User: What chemical problem does this site pose for a 77-residue minibinder? The target is the sporulation stage II protein D amidase enhancer LytB N-terminal domain-containing protein from Bacillales.

Target sequence: MPEEEVPAEQVEETDTGLAVPVMRQARGEVETVDLESYVAGVVASEMPASFEKEALKAQALAARTYVTKFLTHSKGEPITDTTTHQVFKNEAELKEIWKDDYTWKKAAIDEAVQETKGEILTYEGQPITAAFFSTSNGWTENAKDYWEEDVPYLASVESKWDEQAAPGFYHEKRMPVAEFEMKLGISLTADEQGSILERTPGNRIKTVEIAGKTFSGREIRETLDLRSTDFEWVLEGDEVVIKTKGFGHGVGMSQYGANGMALSGSSYEDIVHYYFSGVEITSIGDAVPALLAKR

Starting binder: MISKEFRELFEEYVEGKISSSEFKKRFNALSDNPDYFKISEVLKEKYGISLQEFMQYLDDFGKEEGKEALRKLLEEE

This is the structural model for those sequences.
Amino acid sequence: MPEEEVPAEQVEETDTGLAVPVMRQARGEVETVDLESYVAGVVASEMPASFEKEALKAQALAARTYVTKFLTHSKGEPITDTTTHQVFKNEAELKEIWKDDYTWKKAAIDEAVQETKGEILTYEGQPITAAFFSTSNGWTENAKDYWEEDVPYLASVESKWDEQAAPGFYHEKRMPVAEFEMKLGISLTADEQGSILERTPGNRIKTVEIAGKTFSGREIRETLDLRSTDFEWVLEGDEVVIKTKGFGHGVGMSQYGANGMALSGSSYEDIVHYYFSGVEITSIGDAVPALLAKR
Amino acid sequence: MISKEFRELFEEYVEGKISSSEFKKRFNALSDNPDYFKISEVLKEKYGISLQEFMQYLDDFGKEEGKEALRKLLEEE
């Protein structure tokens, strides 16, 4: 009758027993959730359950790493359930949201979380900033080029899968030539093409010359209200047609890139090692033993 | 179709009546509303941007593109 044999020992090796106090912001209440249930509620909120299992597993590592890092630095403060930290929904909420799809979606998420139980990402023995974003422009961005902080595991890599898989990878904005000229303080000739002077390693425009005037990519994006600094334009009659690639910050793991890798047969280990250069997958007990001592 | 609470919030922001910081704060105060999750899904599936990235985008720059996405969400009602 008692099952002393295998499951308890295997569960104990990866089972931390950690509890996560979650501030449910809309209600002003703290809900305490076991770690793996918390991670499942975050993965459910951050990645579609229809993504490949290996991509869901990579997302679980990112979510678990984030909350582990939070818990090691918290003085008992709860983590919030919104964009301030990580969006989280409990099982009752997901059941209401998913309705008839709850059983299969919950099963997919739970499997990914269970198969990565207790695992986190570390760099030089410390939990990483496991940044992620939805869609690249075909390349991730160096943290240095976005946050101006050199983070060695957040280095630019090609993310070729996004172009075909990610909605909104391409975007087009049209404006009258007169508006373009006025906003940039320039005068275009009919054959003006401009010159890209420099790109970041993440293939985003750093500096560009248009009609003899030099701009940063950020100046153009802000002035013309573009989705990204990876842009090009053409003149079509009395309009400027501006095309952009990507939307968002681009630092860390691309979610659509991760799914593309998984569809091509990559494991979750391959995915996280690709997007986070030089990281290790470790257990919470090995990486932050003091956290378990305090439980 | 998004709920009245989100529609009113989006309209106030699109019309320039509240800041991006106030928009984010009020948006997150509605996290119990089922449309919070639904809006996040739509942003990902139609625009290729996560909810957190979108909120950061509105804070940093490109506010008019963010407002246009919100206008389109209002029109789908």

Expert: The site mixes exposed loop backbone, aromatic rings and charges of both signs. A binder must cover nonpolar surface while replacing the hydrogen bonds that polar groups make with water. Every structure and outcome here is computed, and none is backed by experiment. Mutations are always in the binder, and each round is compared with the reference, the best design so far.

User: What happens with Ala29Ser, Gly48Ser and Glu64Asp?

Expert: Predicted binding is sharply reduced, and the model cannot place the binder reliably. In the reference, Ala29 grazes target Ala26, the Gly48 loop backbone hydrogen-bonds to target Ser134 and Thr135, and the Glu64 backbone to target Asp225. Serine may disturb that loop, but these mutations cannot be judged separately.

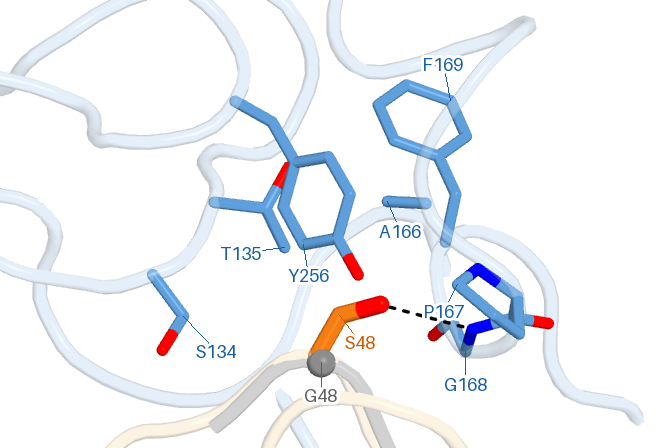
Gly48Ser near target Ser134 and Thr135, with the old side chain gray, the new one orange and target residues blue. Here and below, any dashes link polar atoms that lie close in one sampled model; only those that persist from model to model count as bonds in the text.

User: How about Phe37Asp, Lys63Arg and Glu64Val?

Expert: The predicted effect is strongly negative, with no dependable pose. Lys63 and Glu64 originally border target Asp225, while Phe37, in helix 3, nestles against target Leu94, Ile97 and Trp98. Burying a carboxylate among those nonpolar groups is a plausible cost.

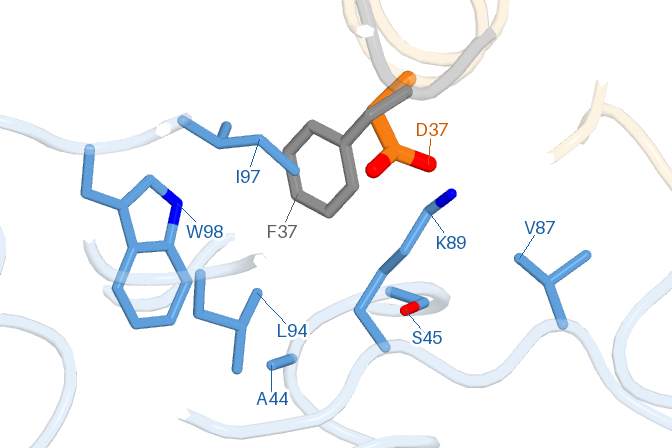
Phe37Asp overlaid on the earlier pose, near target Leu94, Ile97 and Trp98.

User: What about Asn28Phe, Lys46His and Ile49Met?

Expert: These are expected to hurt badly, leaving the binder's position uncertain. Asn28, in helix 2, hydrogen-bonds to target Thr83, which a phenylalanine side chain cannot do. Ile49 rests on target Phe247 and Lys46 skims target Pro167, so other causes remain possible.

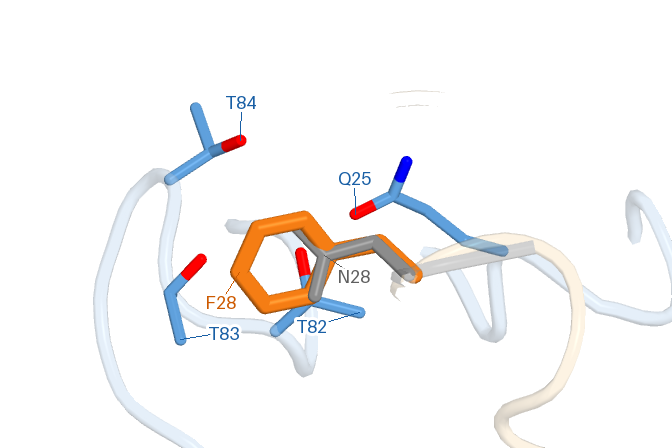
Asn28Phe overlaid on the earlier pose, near target Thr82 and Thr83.

User: And Glu45Asp with Gln56Met?

Expert: The pair is much less likely to bind, by the model. The shorter Asp45 stays only marginally near target Pro167, and position 56, in helix 4, moves from beside target Tyr146 onto His249. Despite some new contacts, Gly48 loses its hydrogen bond to target Ser134 and Tyr57 its bond to target Leu226, suggesting a less favorable seating.

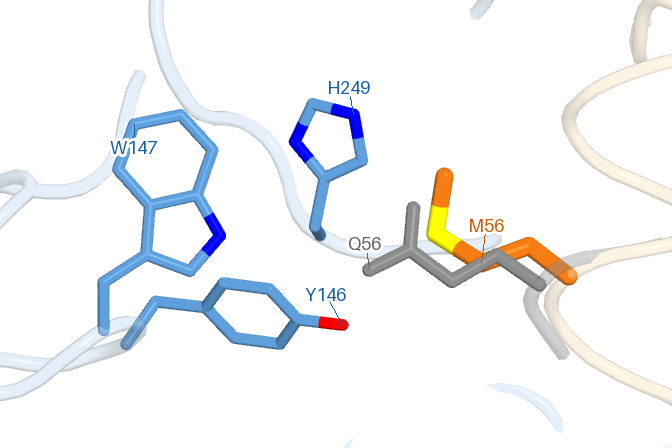
Gln56Met near target Tyr146 and His249.

User: What if Glu45Asp comes with Lys24Arg?

Expert: Predicted binding falls steeply, and no trustworthy pose emerges. Both mutations preserve charge, and the original residues only brush the target, Lys24 at Thr83 and Glu45 at Pro167 and Tyr256. The contacts do not explain this, though Glu45Asp's recurrence makes it suspect.

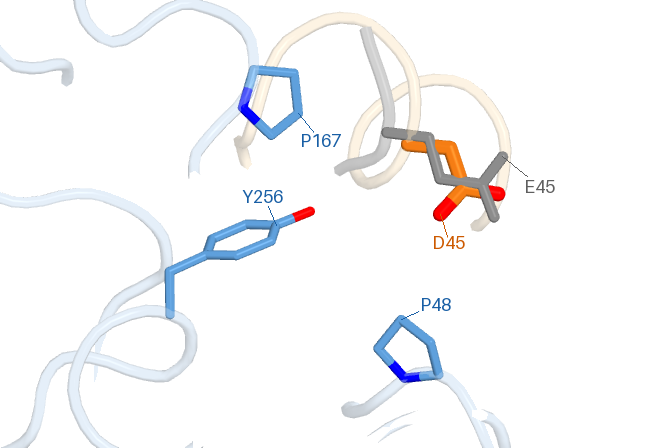
Glu45Asp near target Pro48, Pro167 and Tyr256.

User: How do Asp32Gly, Glu53Met and Tyr57Phe fare?

Expert: The predicted effect is heavily negative, with the complex unresolved. Each removes a polar group that has a target partner: Asp32 forms a salt bridge with Arg27, while Glu53 and Tyr57 hydrogen-bond to the backbones of Ser134 and Leu226. Their combined loss may be too much.

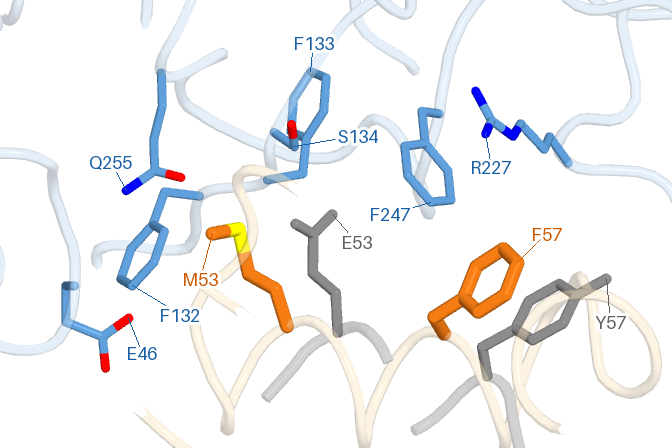
Glu53Met and Tyr57Phe near target Phe133, Ser134, Arg227 and Phe247.

User: What do Asp32Glu, Lys44Glu and Glu53Ala do?

Expert: They are expected to hurt greatly, and the pose becomes unreliable. Lys44, in helix 3, donates a hydrogen bond to the backbone of target Glu46, so glutamate would replace a donor with a like charge. Ala53 also gives up Glu53's reach to target Ser134, and Glu32 lengthens the partner of target Arg27.

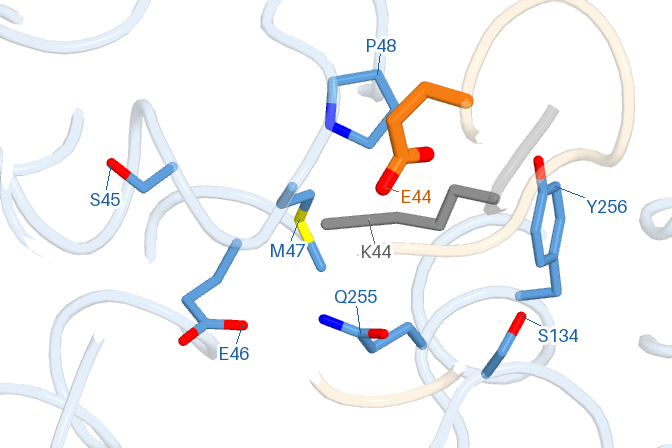
Lys44Glu near target Glu46, Pro48 and Tyr256.

User: And Leu9Val, Asn28Thr and Asp32Pro?

Expert: By the model, this variant is far less likely to bind and has no convincing placement. Proline cannot keep the Asp32 loop's salt bridge to target Arg27, and threonine may miss Asn28's bond to target Thr83. Leu9, in helix 1, has no lasting target contact, so any effect there is probably indirect.

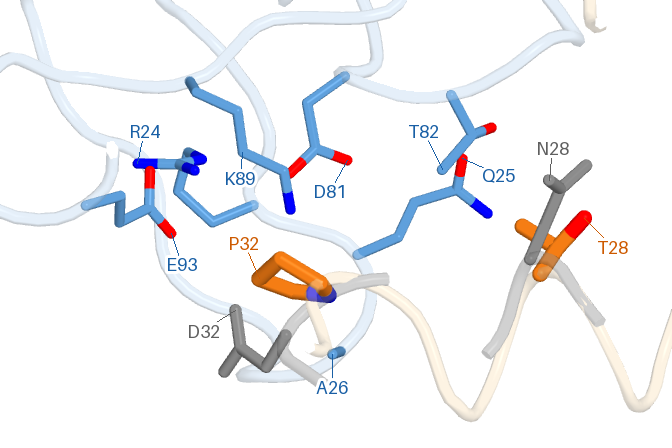
Asp32Pro and Asn28Thr overlaid on the earlier pose, near target Ala26, Thr82 and Lys89.

User: What comes of Asn28Ser, Phe37Met and Tyr47Trp?

Expert: Predicted binding is reduced. Ser28 loses the hydrogen bond to target Thr83. Met37 keeps target Ser45, Lys89 and Ile97 but no longer reaches Ala44, Leu94 or Trp98. Trp47 adds target Arg227 to its Phe247 contact, while Tyr57 loses Arg227. Which change matters most is unclear.

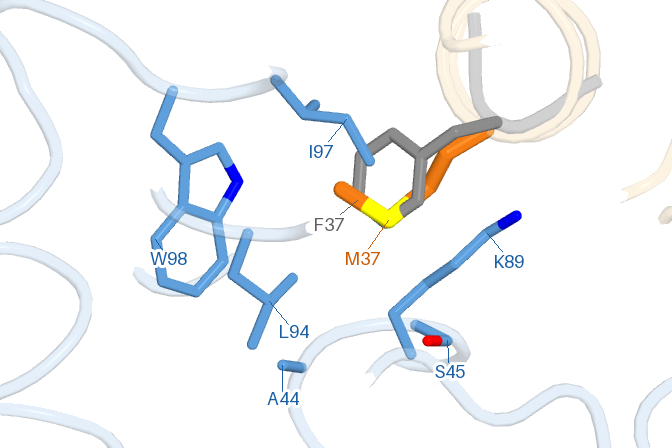
Phe37Met near target Ser45, Lys89, Ile97 and Trp98.

User: How about Phe37Leu with Gln52His?

Expert: Predicted binding is improved, and this pair becomes the reference. Leu37 touches the same target residues as Met37, so that smaller footprint need not explain methionine's result. His52, in helix 4, stays against target Thr83 without glutamine's hydrogen bonds. Lys44 gains target Pro48 and Gln255, and Tyr57 gains target Arg221. The binder may settle better, though neither mutation is isolated.

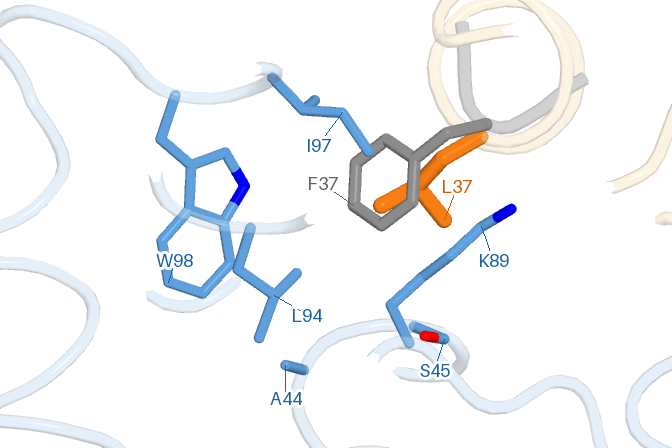
Phe37Leu near target Ser45, Lys89 and Ile97.

User: What about Tyr57Asp, Gly66Met and Ala69Ile?

Expert: The predicted effect is positive, so all three carry forward. Asp57 trades tyrosine's packing on target Arg221, Arg227 and Phe247, and its bond to Leu226, for a salt bridge with Arg221. In helix 5, two positions without steady contact now cover target Phe247 through Met66 and Ile69. These nonpolar chains plausibly take over from the tyrosine ring, although Glu65 loses its salt bridge to target Lys173.

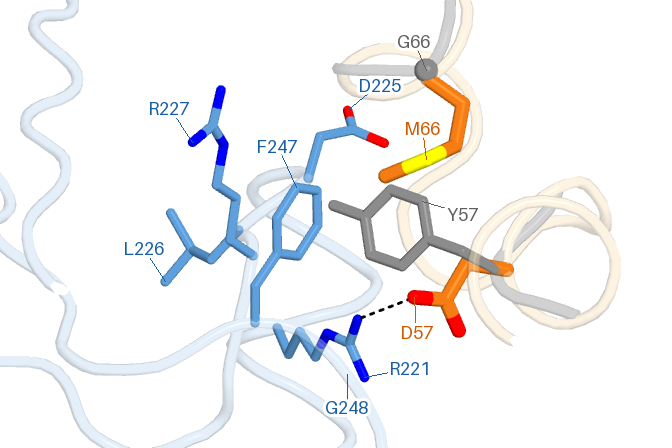
Tyr57Asp and Gly66Met near target Arg221, Arg227 and Phe247.

User: And Asp32Pro with Glu65Ala?

Expert: Together they are expected to hurt severely. Pro32 still leans on target Ala26 but loses the salt bridge to Arg27. Ala65, in helix 5, loses both packing and charge pairing with target Arg227. Leaving these arginines without their acidic partners is the likely cost.

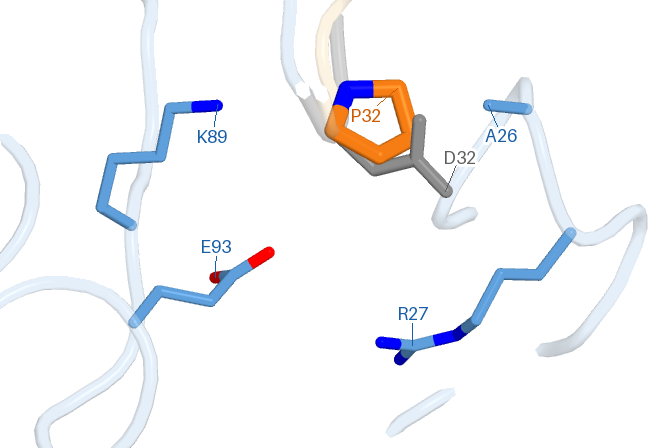
Asp32Pro near target Ala26 and Arg27.

User: What happens with Lys46Ile and Gly48Ser?

Expert: The design becomes less likely to bind, by the model. Ile46, like the lysine, makes only glancing contact around target Pro167. Ser48 hydrogen-bonds to target Gly168 in place of glycine's backbone bonds to Ser134 and Thr135, and Glu53 loses target His249. Both serine variants fare poorly, consistent with this loop preferring glycine.

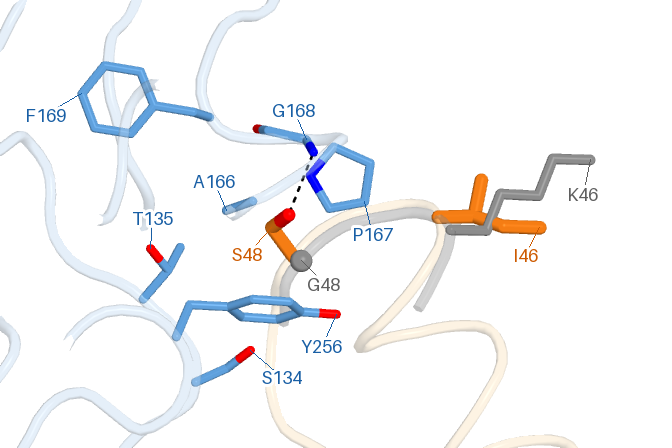
Gly48Ser and Lys46Ile near target Ser134, Thr135, Pro167 and Gly168.

User: How do Lys46Asn, Gln56Asp and Glu65Lys compare?

Expert: Their predicted effect is negative. Asn46 remains peripheral, and the shorter Asp56 drops the hydrogen bond Gln56 now makes to target Tyr146. Lys65 lies against target Leu226, Arg227 and Phe247, but sacrifices the Arg227 salt bridge and brings positive charge near Arg221. The extra packing apparently fails to compensate.

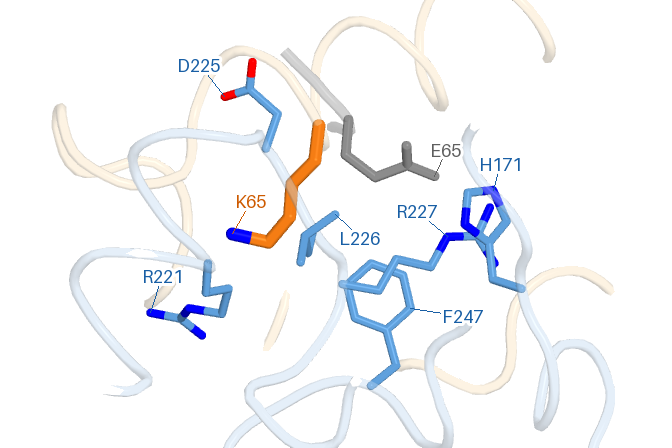
Glu65Lys near target Arg221, Arg227 and Phe247.

User: What do Val42Lys, Lys44Phe and Asp57Ala do?

Expert: They are expected to help, and they join the reference. Phe44 gives up lysine's hydrogen bond to target Gln255 but fits against Pro48, Phe51, Ser134, Gln255 and Tyr256, a largely ring-lined surface suited to an aromatic. Glu41 gains a hydrogen bond to target Trp98. Position 42 stays off the interface, and Ala57 loses the salt bridge to target Arg221, which therefore seems dispensable here.

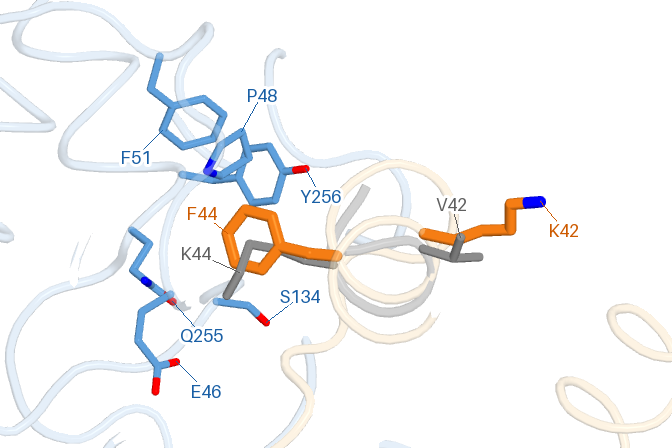
Lys44Phe and Val42Lys, with target Pro48, Phe51 and Tyr256.

User: And Phe44Trp, Asp60Glu and Lys63Arg?

Expert: Predicted binding is reduced. Trp44 has the same neighbors but loses the backbone hydrogen bond to target Tyr256, perhaps because its larger ring shifts helix 3. Pro34 and Glu45 also lose target contacts. Glu60 exchanges proximity to acidic target Glu222 for a hydrogen bond to Tyr146, and Arg63 retains the backbone bond to target Asp225, so the contacts point mainly toward tryptophan.

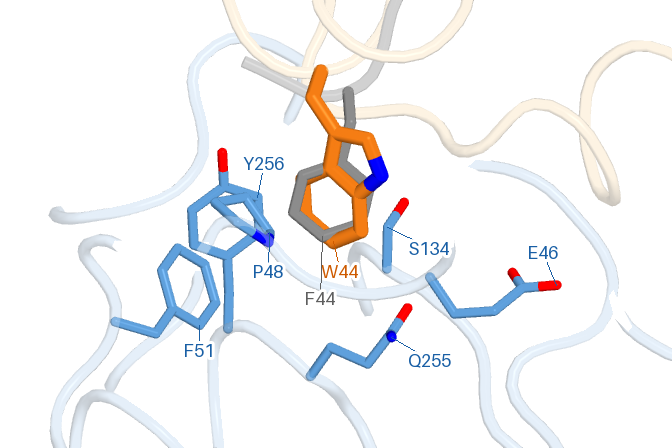
Phe44Trp near target Pro48, Phe51 and Tyr256.

User: What about Asn28Gln, Leu37Phe and Phe44Lys?

Expert: This combination is expected to hurt. Gln28 stays on target Thr82, and Phe37 regains target Ala44, Leu94 and Trp98. Lys44 recovers hydrogen bonds to target Glu46 and Gln255 but leaves Phe51 and Ser134. Along helix 3, Pro34, Lys38 and Glu41 lose their contacts with target Glu96, Ile97 and Trp98. This supports leucine at 37 and phenylalanine at 44 together, without separating them.

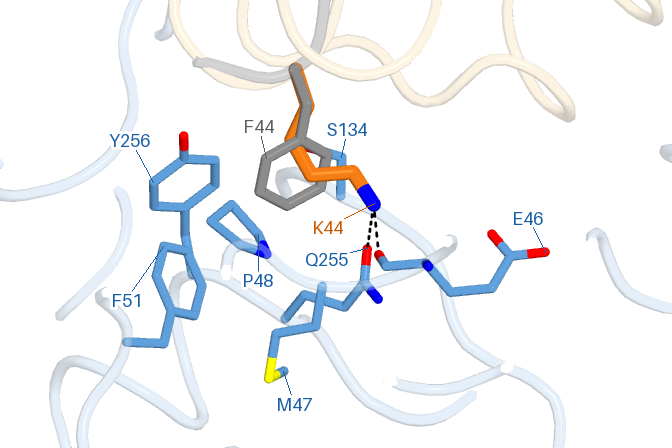
Phe44Lys near target Glu46, Phe51 and Gln255.

User: Which design is best overall?

Expert: The one carrying Phe37Leu, Val42Lys, Lys44Phe, Gln52His, Tyr57Ala, Gly66Met and Ala69Ile. Its predicted binding is greatly improved over the start, and its interface is modelled with confidence.

Final binder: MISKEFRELFEEYVEGKISSSEFKKRFNALSDNPDYLKISEKLFEKYGISLHEFMQALDDFGKEEMKEILRKLLEEE

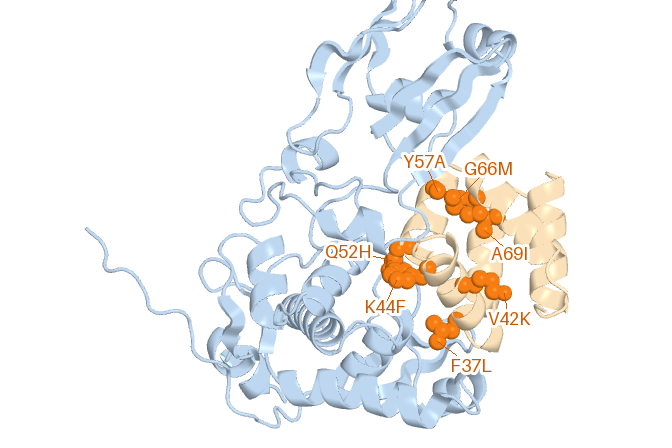
The whole final complex, with the target pale blue, the binder pale orange and side chains that differ from the start as orange spheres.

User: So what does this target want from a binder?

Expert: The predictions favor well-sized nonpolar side chains: leucine at binder position 37 against target Ile97, phenylalanine at 44 among target Pro48, Phe51 and Tyr256, and methionine at 66 on target Phe247, alongside Ile49. Position 57 can then be small.

They also favor keeping the polar connections. Gly48 offers its backbone to target Ser134 and Thr135, His52 bonds to target Glu46 and Thr83, Glu53 to target Ser134, and Gln56 to target Tyr146. Glu65 pairs with target Lys173 and Arg227. Asp32 is worth retaining because every variant replacing it fares badly, although its salt bridge is absent from the final model.

The predictions argue against acids at 37 or 44, tryptophan at 44, serine at 48, shortening Glu45 and removing the negative charge at 65. Since mutations always come in groups, each preference is an inference.